Biochemist: The target is a DUF1722 domain-containing protein from Staphylococcus: MMNNDVEIEIIQQKIQYALNKQPSKGSIINAYCHMWGYFKKISTEQEKQLFKKLKTDFENHIITEKVLIDFIKKLADLYEVTYLKQSTIINKAHLNE

The starting antibody Fv, numbered sequentially along each chain (H: heavy, L: light), is: VH: EVQLVESGGGLVQPGGSLRLSCVASGLTLSKYAMSWVRQAPGKGLEWVSAISDYFGLTYYSDSVKGRFTISRDSSMNTLYLQMDSLRVEDTAVYFCARPLSGSGSSSGSVKNPFDYWGQGTLVTVSS VL: QSVVTQPPSVSAAPGQKVTISCSGGSFKNKRYGVSWYQQLPGTAPKLLIYDNNKRPSGIPDRFSGSKSGTSATLDITGLQTGDEADYYCGTAGGIRNLYVFGGGTKLTVL

The predicted pose of the binder on its target:
Amino acid sequence: MMNNDVEIEIIQQKIQYALNKQPSKGSIINAYCHMWGYFKKISTEQEKQLFKKLKTDFENHIITEKVLIDFIKKLADLYEVTYLKQSTIINKAHLNE
Amino acid sequence: EVQLVESGGGLVQPGGSLRLSCVASGLTLSKYAMSWVRQAPGKGLEWVSAISDYFGLTYYSDSVKGRFTISRDSSMNTLYLQMDSLRVEDTAVYFCARPLSGSGSSSGSVKNPFDYWGQGTLVTVSS
Amino acid sequence: QSVVTQPPSVSAAPGQKVTISCSGGSFKNKRYGVSWYQQLPGTAPKLLIYDNNKRPSGIPDRFSGSKSGTSATLDITGLQTGDEADYYCGTAGGIRNLYVFGGGTKLTVL
């Protein structure tokens, strides 16, 4: 159980690290969609619609990537997503390629 | 100081509708998750519904899903609970409550304990 | 389905200590803490303890909480007649019931 909070924090750090290396807009969207995959089957219809709206708003420069990250963080807390560390250890250089 | 004041309770027949309001002062309601919690006469507390902070996502207990709608109006600093298809078992005092916000890992989480409560409004569903 | 259980009542004399228990399988989950609420007759609940053992500002230290395994407790020392109330524990639940309260414990100060 304590590992759940550590895994979420590590995932958040990996996302923040990738964004701090100034990735392209497309790279940010790919990371966002990848993280969304963990919630797609368990999320509510309202959450699915918000996922799509935030993606479009980011593409159109209405919001920053911080809003996307915050949305994913809130879903991770809500759904207690805890297993991502082992299956989603992100190679920062590989994602930016 | 934070105050939450509920209104809109009353007597209604089964199958009827009622809209509860919760006016907030001392906080900007749209910056926080907010919840409705109810208490049937002589019974314990039961979570009913929540709305998340910035994103405005809504959540409902199975007992009310499809019948109740939580919403808020930022210009009026007011939280609402629209209650449709009311049943006798919906008879309760309804409290609006704020999930604790703060510096934890889940800012604005709808699952947090409630640090502010209104005084409640009574809904009686009876024929 | 999370179930949170409390004894229906407890009693103790003024000046004494009382312990109110609360149990739930989900309490082993360290992601969410246990909270305690006091409800004086005819009033709204008030948060006494959150995150197992933390007190909000204004709650005196004669109220204390702890959690171990599947069990949580609220300790009240120096009991006063004004402590006579219903006490609820609570914790986070799943998406279909985001917050789960225990059934409540009526404290009588004799």
């Amino acid at each position: 159980m304590m590992n759940n909070d550590v895994e979420i924090e590590i995932i958040q750090q990996k996302i923040q690290y990738a964004l701090n290396k100034q990735p392209s807009k497309g790279s940010i969207i790919n990371a966002y969609c990848h993280m969304w995959g963990y919630f797609k089957k368990i999320s509510t219809e309202q959450e699915k619609q918000l996922f799509k709206k935030l993606k479009t708003d980011f593409e159109n420069h209405i919001i920053t990537e911080k809003v996307l990250i915050d949305f994913i963080k809130k879903l991770a807390d809500l759904y207690e997503v805890t297993y991502l560390k082992q299956s989603t250890i992100i190679n920062k250089a590989h994602l930016n390629e | 100081e934070v105050q939450l004041v509920e209104s809109g309770g009353g007597l209604v027949q089964p199958g009827g509708s009622l809209r509860l309001s919760c006016v907030a002062s001392g906080l900007t309601l749209s910056k926080y998750a907010m919840s409705w919690v109810r208490q049937a006469p002589g019974k314990g507390l039961e979570w009913v519904s929540a709305i998340s902070d910035y994103f405005g996502l809504t959540y409902y207990s199975d007992s009310v899903k499809g019948r109740f709608t939580i919403s808020r109006d930022s210009s009026m600093n007011t939280l609402y609970l629209q209650m449709d298809s009311l049943r006798v078992e919906d008879t309760a005092v309804y409290f609006c409550a704020r999930p604790l916000s703060g510096s934890g890992s889940s800012s604005g989480s709808v699952k947090n304990p409630f640090d502010y409560w209104g005084q409640g409004t009574l809904v009686t569903v009876s024929s | 389905q999370s179930v949170v259980t409390q004894p229906p009542s407890v009693s103790a004399a003024p000046g004494q200590k009382v312990t109110i228990s609360c149990s739930g399988g989900s309490f082993k989950n360290k992601r969410y803490g246990v909270s305690w609420y006091q409800q004086l007759p005819g009033t709204a609940p008030k948060l006494l303890i959150y995150d197992n053992n933390k007190r909000p500002s204004g709650i005196p230290d004669r109220f204390s909480g702890s959690k171990s395994g599947t069990s949580a407790t609220l300790d009240i020392t120096g009991l006063q007649t004004g402590d006579e109330a219903d006490y609820y524990c609570g914790t986070a639940g799943g998406i279909r019931n985001l917050y789960v309260f225990g059934g409540g414990t009526k404290l009588t100060v004799l």

Structural biologist: All structures and binding effects here come from predictions, not laboratory measurements.

Biochemist: I'm deciding whether to order H:F55W. Is it predicted to bind better or worse than the starting design?

Structural biologist: H:Phe55, in CDR-H2, rests on the target's Leu50, Leu54, Val67, Asp70, Phe71 and Lys74. Predicted binding is about the same, so we keep phenylalanine. Tryptophan loses Asp70 and Phe71, and its extra bulk apparently buys nothing.

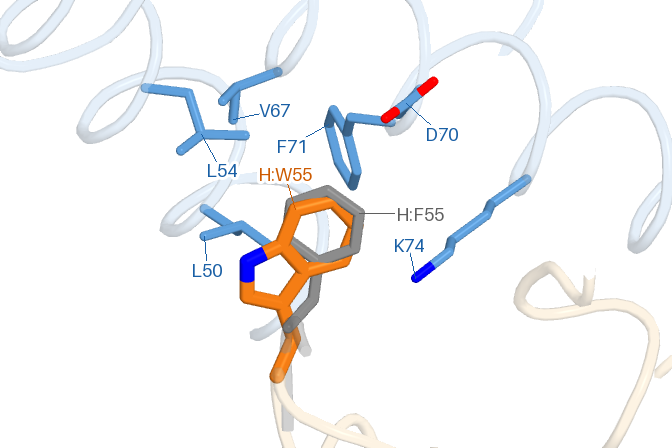
H:F55W, with the old side chain gray, the new one orange, and target Leu50, Leu54, Val67, Asp70, Phe71 and Lys74 blue. Here and below, any dashes link polar atoms that lie close in one sampled model; the text goes by what most predictions agree on, which may be fewer bonds.

Biochemist: How would H:S106D, in CDR-H3, change modelled engagement with the target?

Structural biologist: The serine only grazes Asp77. Modelled engagement is essentially unchanged, so serine stays. Aspartate also just brushes Asp77, probably too lightly for its charge to matter.

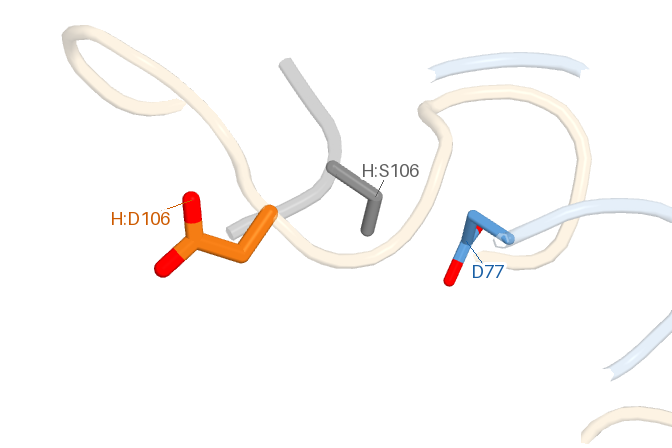
H:S106D beside target Asp77.

Biochemist: Tell me whether H:Y59F gains or loses predicted affinity.

Structural biologist: This CDR-H2 tyrosine hydrogen-bonds to Glu47 and leans on Leu78. The variant loses predicted affinity. Phenylalanine keeps Leu78 but lacks the hydroxyl for Glu47, the likely cause. Hydrogen bonds from H:Gly56 and L:Tyr32 disappear too.

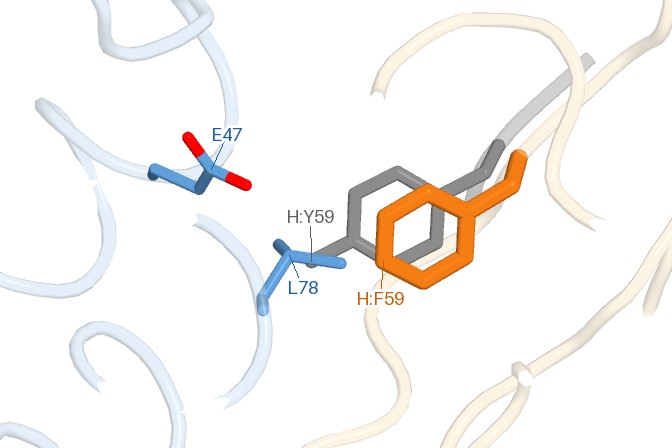
H:Y59F with target Glu47 and Leu78.

Biochemist: Is H:K111R with L:R31F expected to bind better or worse?

Structural biologist: H:Lys111, in CDR-H3, lies against Leu78, hydrogen-bonds to its backbone and forms a salt bridge with Glu80. L:Arg31, in CDR-L1, pairs with Asp5 and Asp77 and touches Glu80. Predicted binding drops. H:Arg111 keeps the salt bridge but moves its hydrogen bond to Asp77's backbone, while L:Phe31 meets only Thr82. Removing a positive charge near acidic residues may hurt, though neither mutation is isolated.

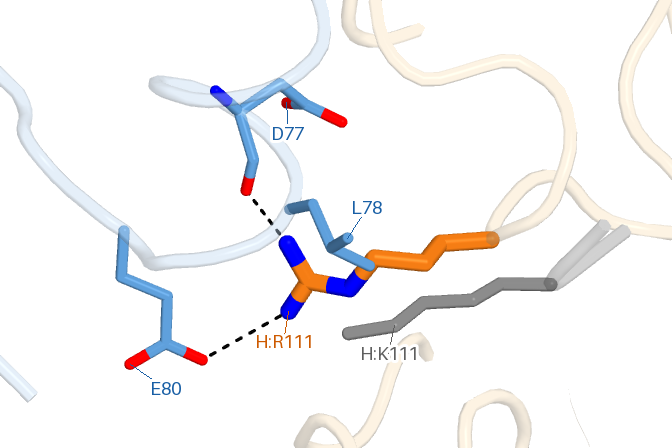
H:K111R with target Asp77, Leu78 and Glu80.

Biochemist: What do H:G56T and H:L57Q together do to predicted engagement?

Structural biologist: In CDR-H2, the glycine's backbone hydrogen-bonds to Gln46, and the leucine sits against Gln46, Glu47 and Leu50. Modelled engagement weakens greatly, and no reliable binding arrangement emerges. Threonine might strain the loop, or polar glutamine might suit Leu50 poorly; I can't separate them.

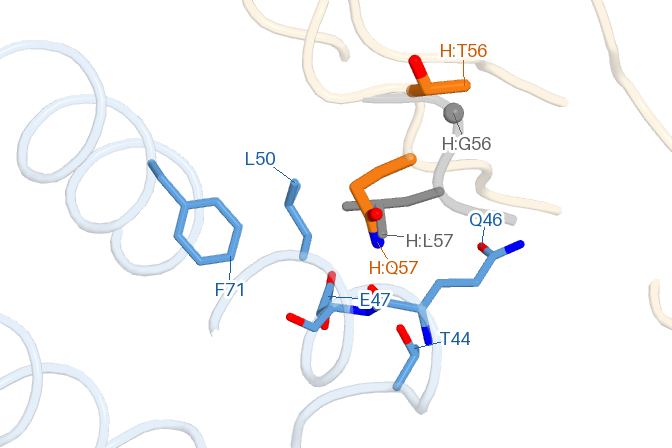
H:G56T and H:L57Q near target Gln46, Glu47, Leu50 and Phe71.

Biochemist: Does L:L98S, in CDR-L3, gain or lose computed affinity?

Structural biologist: That leucine skims Leu78. Computed affinity falls. Serine makes no lasting contact, and L:Ile95 comes off Leu78, so the leucine may support the loop.

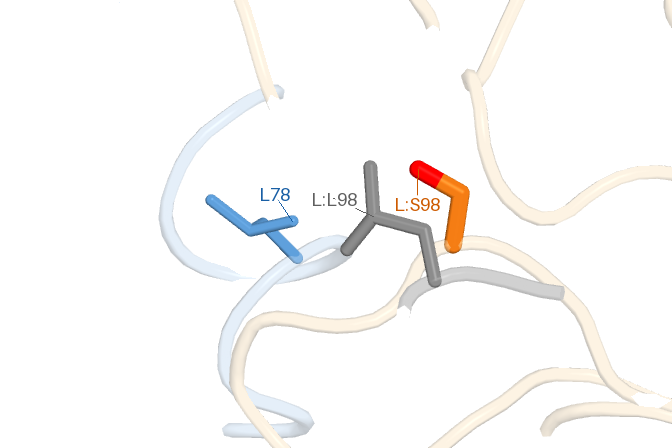
L:L98S near target Leu78.

Biochemist: Is L:R31K predicted to bind better or worse?

Structural biologist: The arginine has its salt bridges to Asp5 and Asp77 and its contact with Glu80. Neither: the prediction is about the same, and we retain the starting design. Lysine still pairs with Asp77, suggesting the Asp5 link is dispensable.

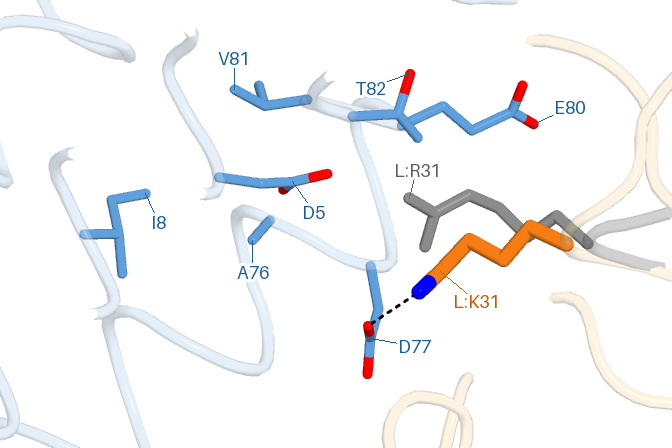
L:R31K with target Asp5, Asp77 and Glu80.

Biochemist: How would H:F55L affect modelled engagement?

Structural biologist: Phenylalanine spans the patch from Leu50 and Leu54 to Phe71 and Lys74. Predicted engagement strengthens, making this the best design so far. Leucine touches only Leu50, Phe71 and Lys74, but H:Tyr54 now packs against Asp70 and H:Ser109 hydrogen-bonds to Asp77. A smaller hydrophobic side chain may let the other residues settle closer.

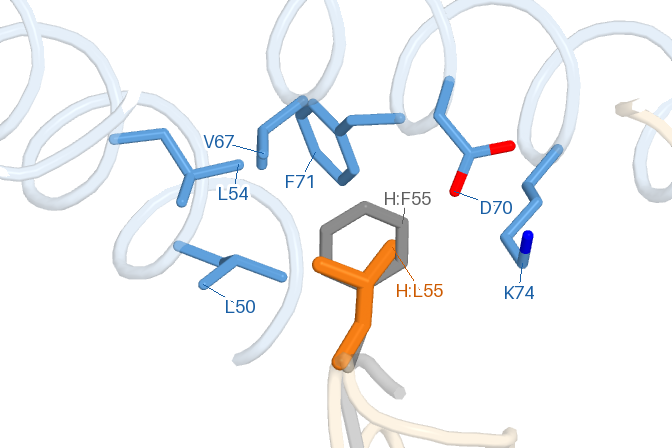
H:F55L with target Leu50, Asp70, Phe71 and Lys74.

Biochemist: On that design, does H:L55G with L:R31Y gain or lose predicted affinity?

Structural biologist: H:Leu55 has the contacts just described, while L:Arg31 now hydrogen-bonds to Ala76's backbone and touches Glu80. The predicted loss is large. The binder shifts, glycine hardly reaches Leu50, and H:Tyr54 leaves Asp70. L:Tyr31 finds Thr82 and Gln86. Lost hydrophobic packing is plausible, but either mutation could contribute.

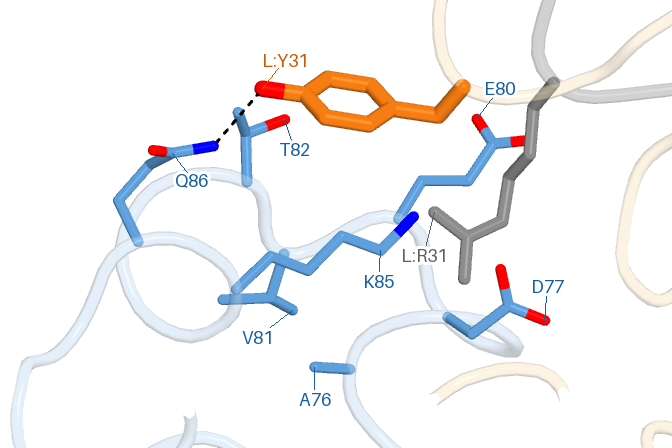
L:R31Y with target Ala76, Glu80, Thr82 and Gln86.

Biochemist: I'm considering ordering L:K28E. Is its predicted binding better or worse?

Structural biologist: This CDR-L1 lysine has no consistent target contact. Predicted binding improves, so the mutation joins H:F55L in the best design so far. Glutamate makes no consistent contact either, so contacts don't explain the gain.

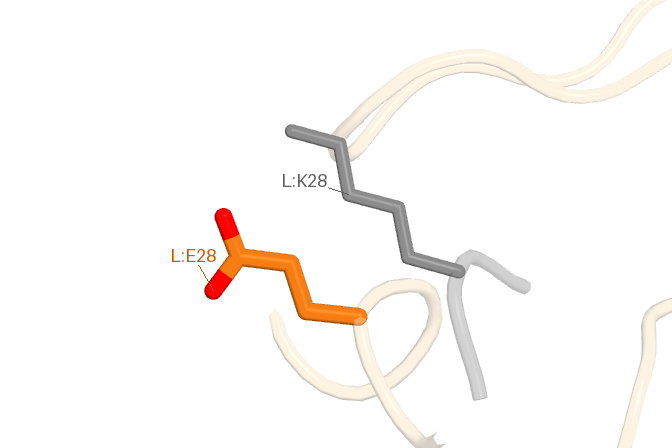
L:K28E, with no target residue close enough to show.

Biochemist: How would L:I95K change computed engagement?

Structural biologist: The CDR-L3 isoleucine nestles against Leu78 and Tyr79. Engagement weakens in the model. Lysine keeps Tyr79 and hydrogen-bonds to Ile42's backbone, but gives up Leu78. This spot probably prefers a hydrophobic side chain.

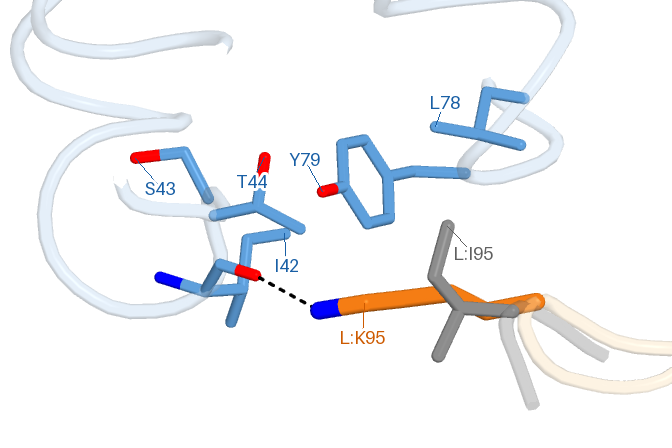
L:I95K with target Ile42, Leu78 and Tyr79.

Biochemist: Tell me what H:Y54I with L:Y32R does to modelled affinity.

Structural biologist: H:Tyr54, in CDR-H2, packs against and hydrogen-bonds to Asp70. L:Tyr32, in CDR-L1, hydrogen-bonds to Asp77's backbone and rests on Glu80. Predicted affinity falls sharply. Isoleucine has no stable contact, and arginine makes only a salt bridge to Glu80. That apparently can't replace the tyrosines' contacts, though their separate shares are unknown.

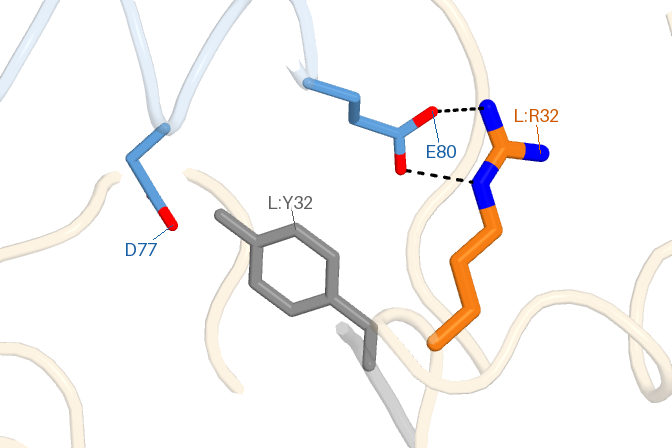
L:Y32R with target Asp77 and Glu80.

Biochemist: Is H:L57F expected to bind better or worse than the best design so far?

Structural biologist: The leucine now fits among Gln46, Glu47, Leu50 and Phe71. Predicted binding is far worse. No dependable docked structure comes out, so I can only infer that the rigid ring doesn't fit there.

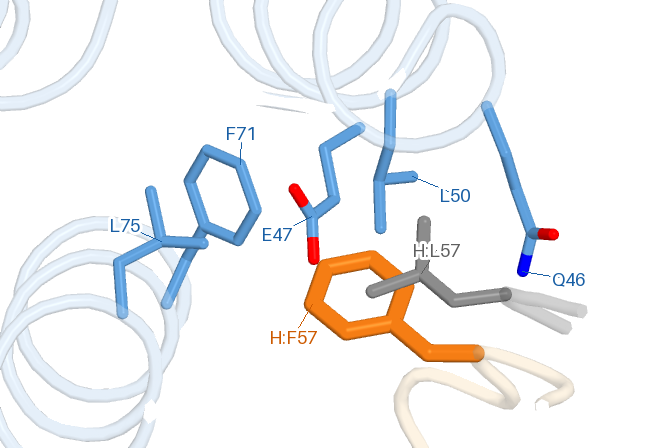
H:L57F near target Gln46, Glu47, Leu50 and Phe71.

Biochemist: How would L:R31K alter predicted engagement in the current design?

Structural biologist: Here arginine touches Asp77 and Glu80, forming a salt bridge with Asp77 and a hydrogen bond to Val81's backbone. Computed engagement is about the same, so arginine remains. Lysine lies against Glu80 and the like-charged Lys85 instead. This position seems to tolerate several arrangements.

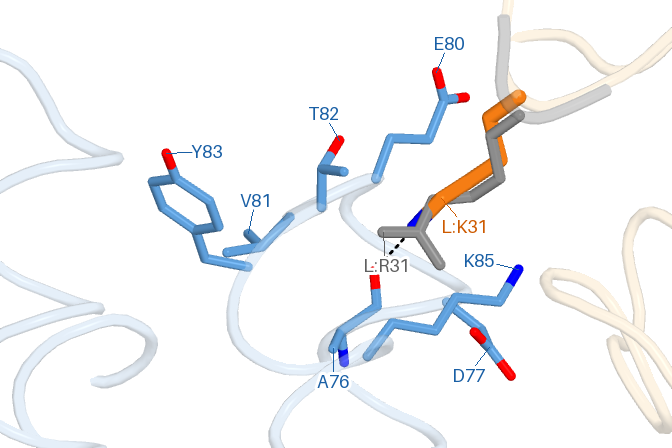
L:R31K with target Asp77, Glu80, Val81 and Lys85.

Biochemist: Does H:L55G with L:R31K gain or lose computed affinity?

Structural biologist: The leucine contacts Leu50, Phe71 and Lys74, and the arginine Asp77, Glu80 and Val81. Modelled affinity drops steeply. Lysine pairs with Asp77, but glycine scarcely meets Leu50, the binder moves, and H:Tyr54 loses Asp70. Since L:R31K alone is neutral, removing the leucine side chain is the likely cause.

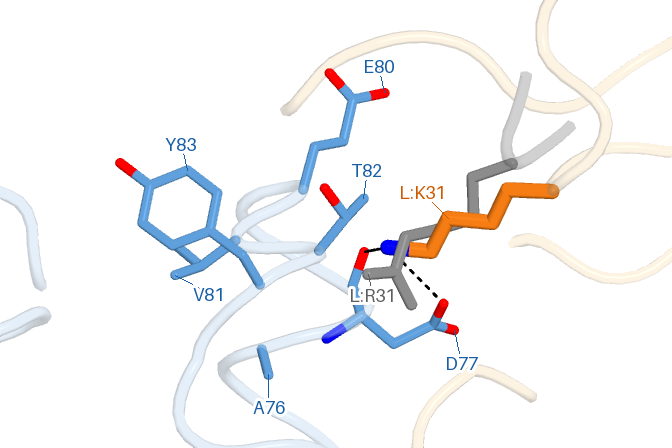
L:R31K with target Asp77, Glu80 and Val81.

Biochemist: Is H:V110I with L:R31K predicted to bind better or worse?

Structural biologist: H:Val110, in CDR-H3, just brushes Leu78, and L:Arg31 sits as before by Asp77, Glu80 and Val81. Predicted binding improves, and both mutations enter the best design so far. Isoleucine still only grazes Leu78, but neighbouring H:Ser109 now packs against Asp77. Lysine pairs with Asp77 and touches Glu80 and Thr82. With L:R31K neutral alone, isoleucine may help by adjusting its loop, alone or together with the lysine.

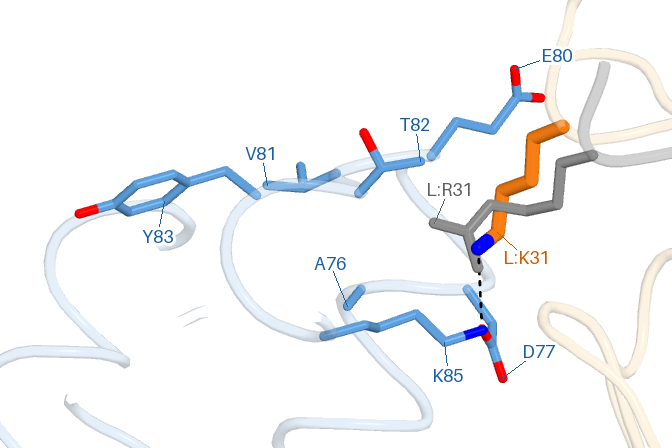
L:R31K with target Asp77, Glu80 and Thr82.

Biochemist: How would H:Y54K change modelled engagement?

Structural biologist: The tyrosine still lies against Asp70 and hydrogen-bonds to it. Predicted engagement weakens. Lysine could in principle pair with Asp70, yet makes no lasting contact. Like isoleucine earlier, it seems unable to replace a ring that both packs and presents a hydroxyl.

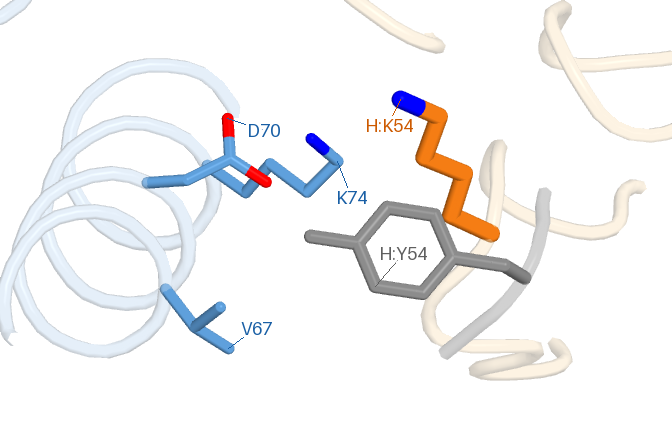
H:Y54K with target Val67, Asp70 and Lys74.

Biochemist: Which design is best overall?

Structural biologist: The one carrying H:F55L, H:V110I, L:K28E and L:R31K, with a confidently modelled interface and far better predicted binding than the start: VH: EVQLVESGGGLVQPGGSLRLSCVASGLTLSKYAMSWVRQAPGKGLEWVSAISDYLGLTYYSDSVKGRFTISRDSSMNTLYLQMDSLRVEDTAVYFCARPLSGSGSSSGSIKNPFDYWGQGTLVTVSS VL: QSVVTQPPSVSAAPGQKVTISCSGGSFENKKYGVSWYQQLPGTAPKLLIYDNNKRPSGIPDRFSGSKSGTSATLDITGLQTGDEADYYCGTAGGIRNLYVFGGGTKLTVL

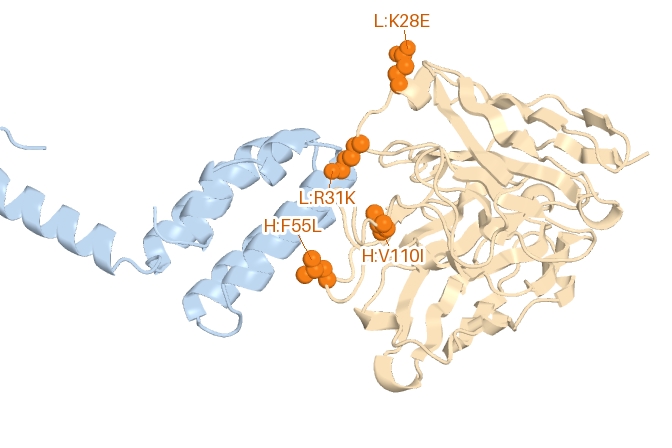
The final complex, target pale blue and binder pale orange, with side chains that differ from the start as orange spheres.

Biochemist: So what does this target want from a binder?

Structural biologist: The predictions favor moderately sized hydrophobic side chains against the helical surface around Leu50 and Phe71, supplied by H:Leu55 and H:Leu57. Around these, H:Tyr54 hydrogen-bonds to Asp70, H:Tyr59 to Glu47 and H:Thr58 to Gln46, while H:Asp53 pairs with Lys74.

Along Asp77 to Glu80, they favor positive charge at H:111 and L:31, hydrogen bonds from L:Asn29 and L:Tyr32, and hydrophobic L:Ile95 against Leu78 and Tyr79. At the margins, they support keeping L:Leu98 and including L:Glu28 and H:Ile110, for less evident reasons.

They argue against glycine at H:55, phenylalanine at H:57, the H:G56T and H:L57Q pair, and replacing the hydrogen-bonding tyrosines. More contacts need not help: leucine at H:55 touches less than phenylalanine, yet is predicted to bind better.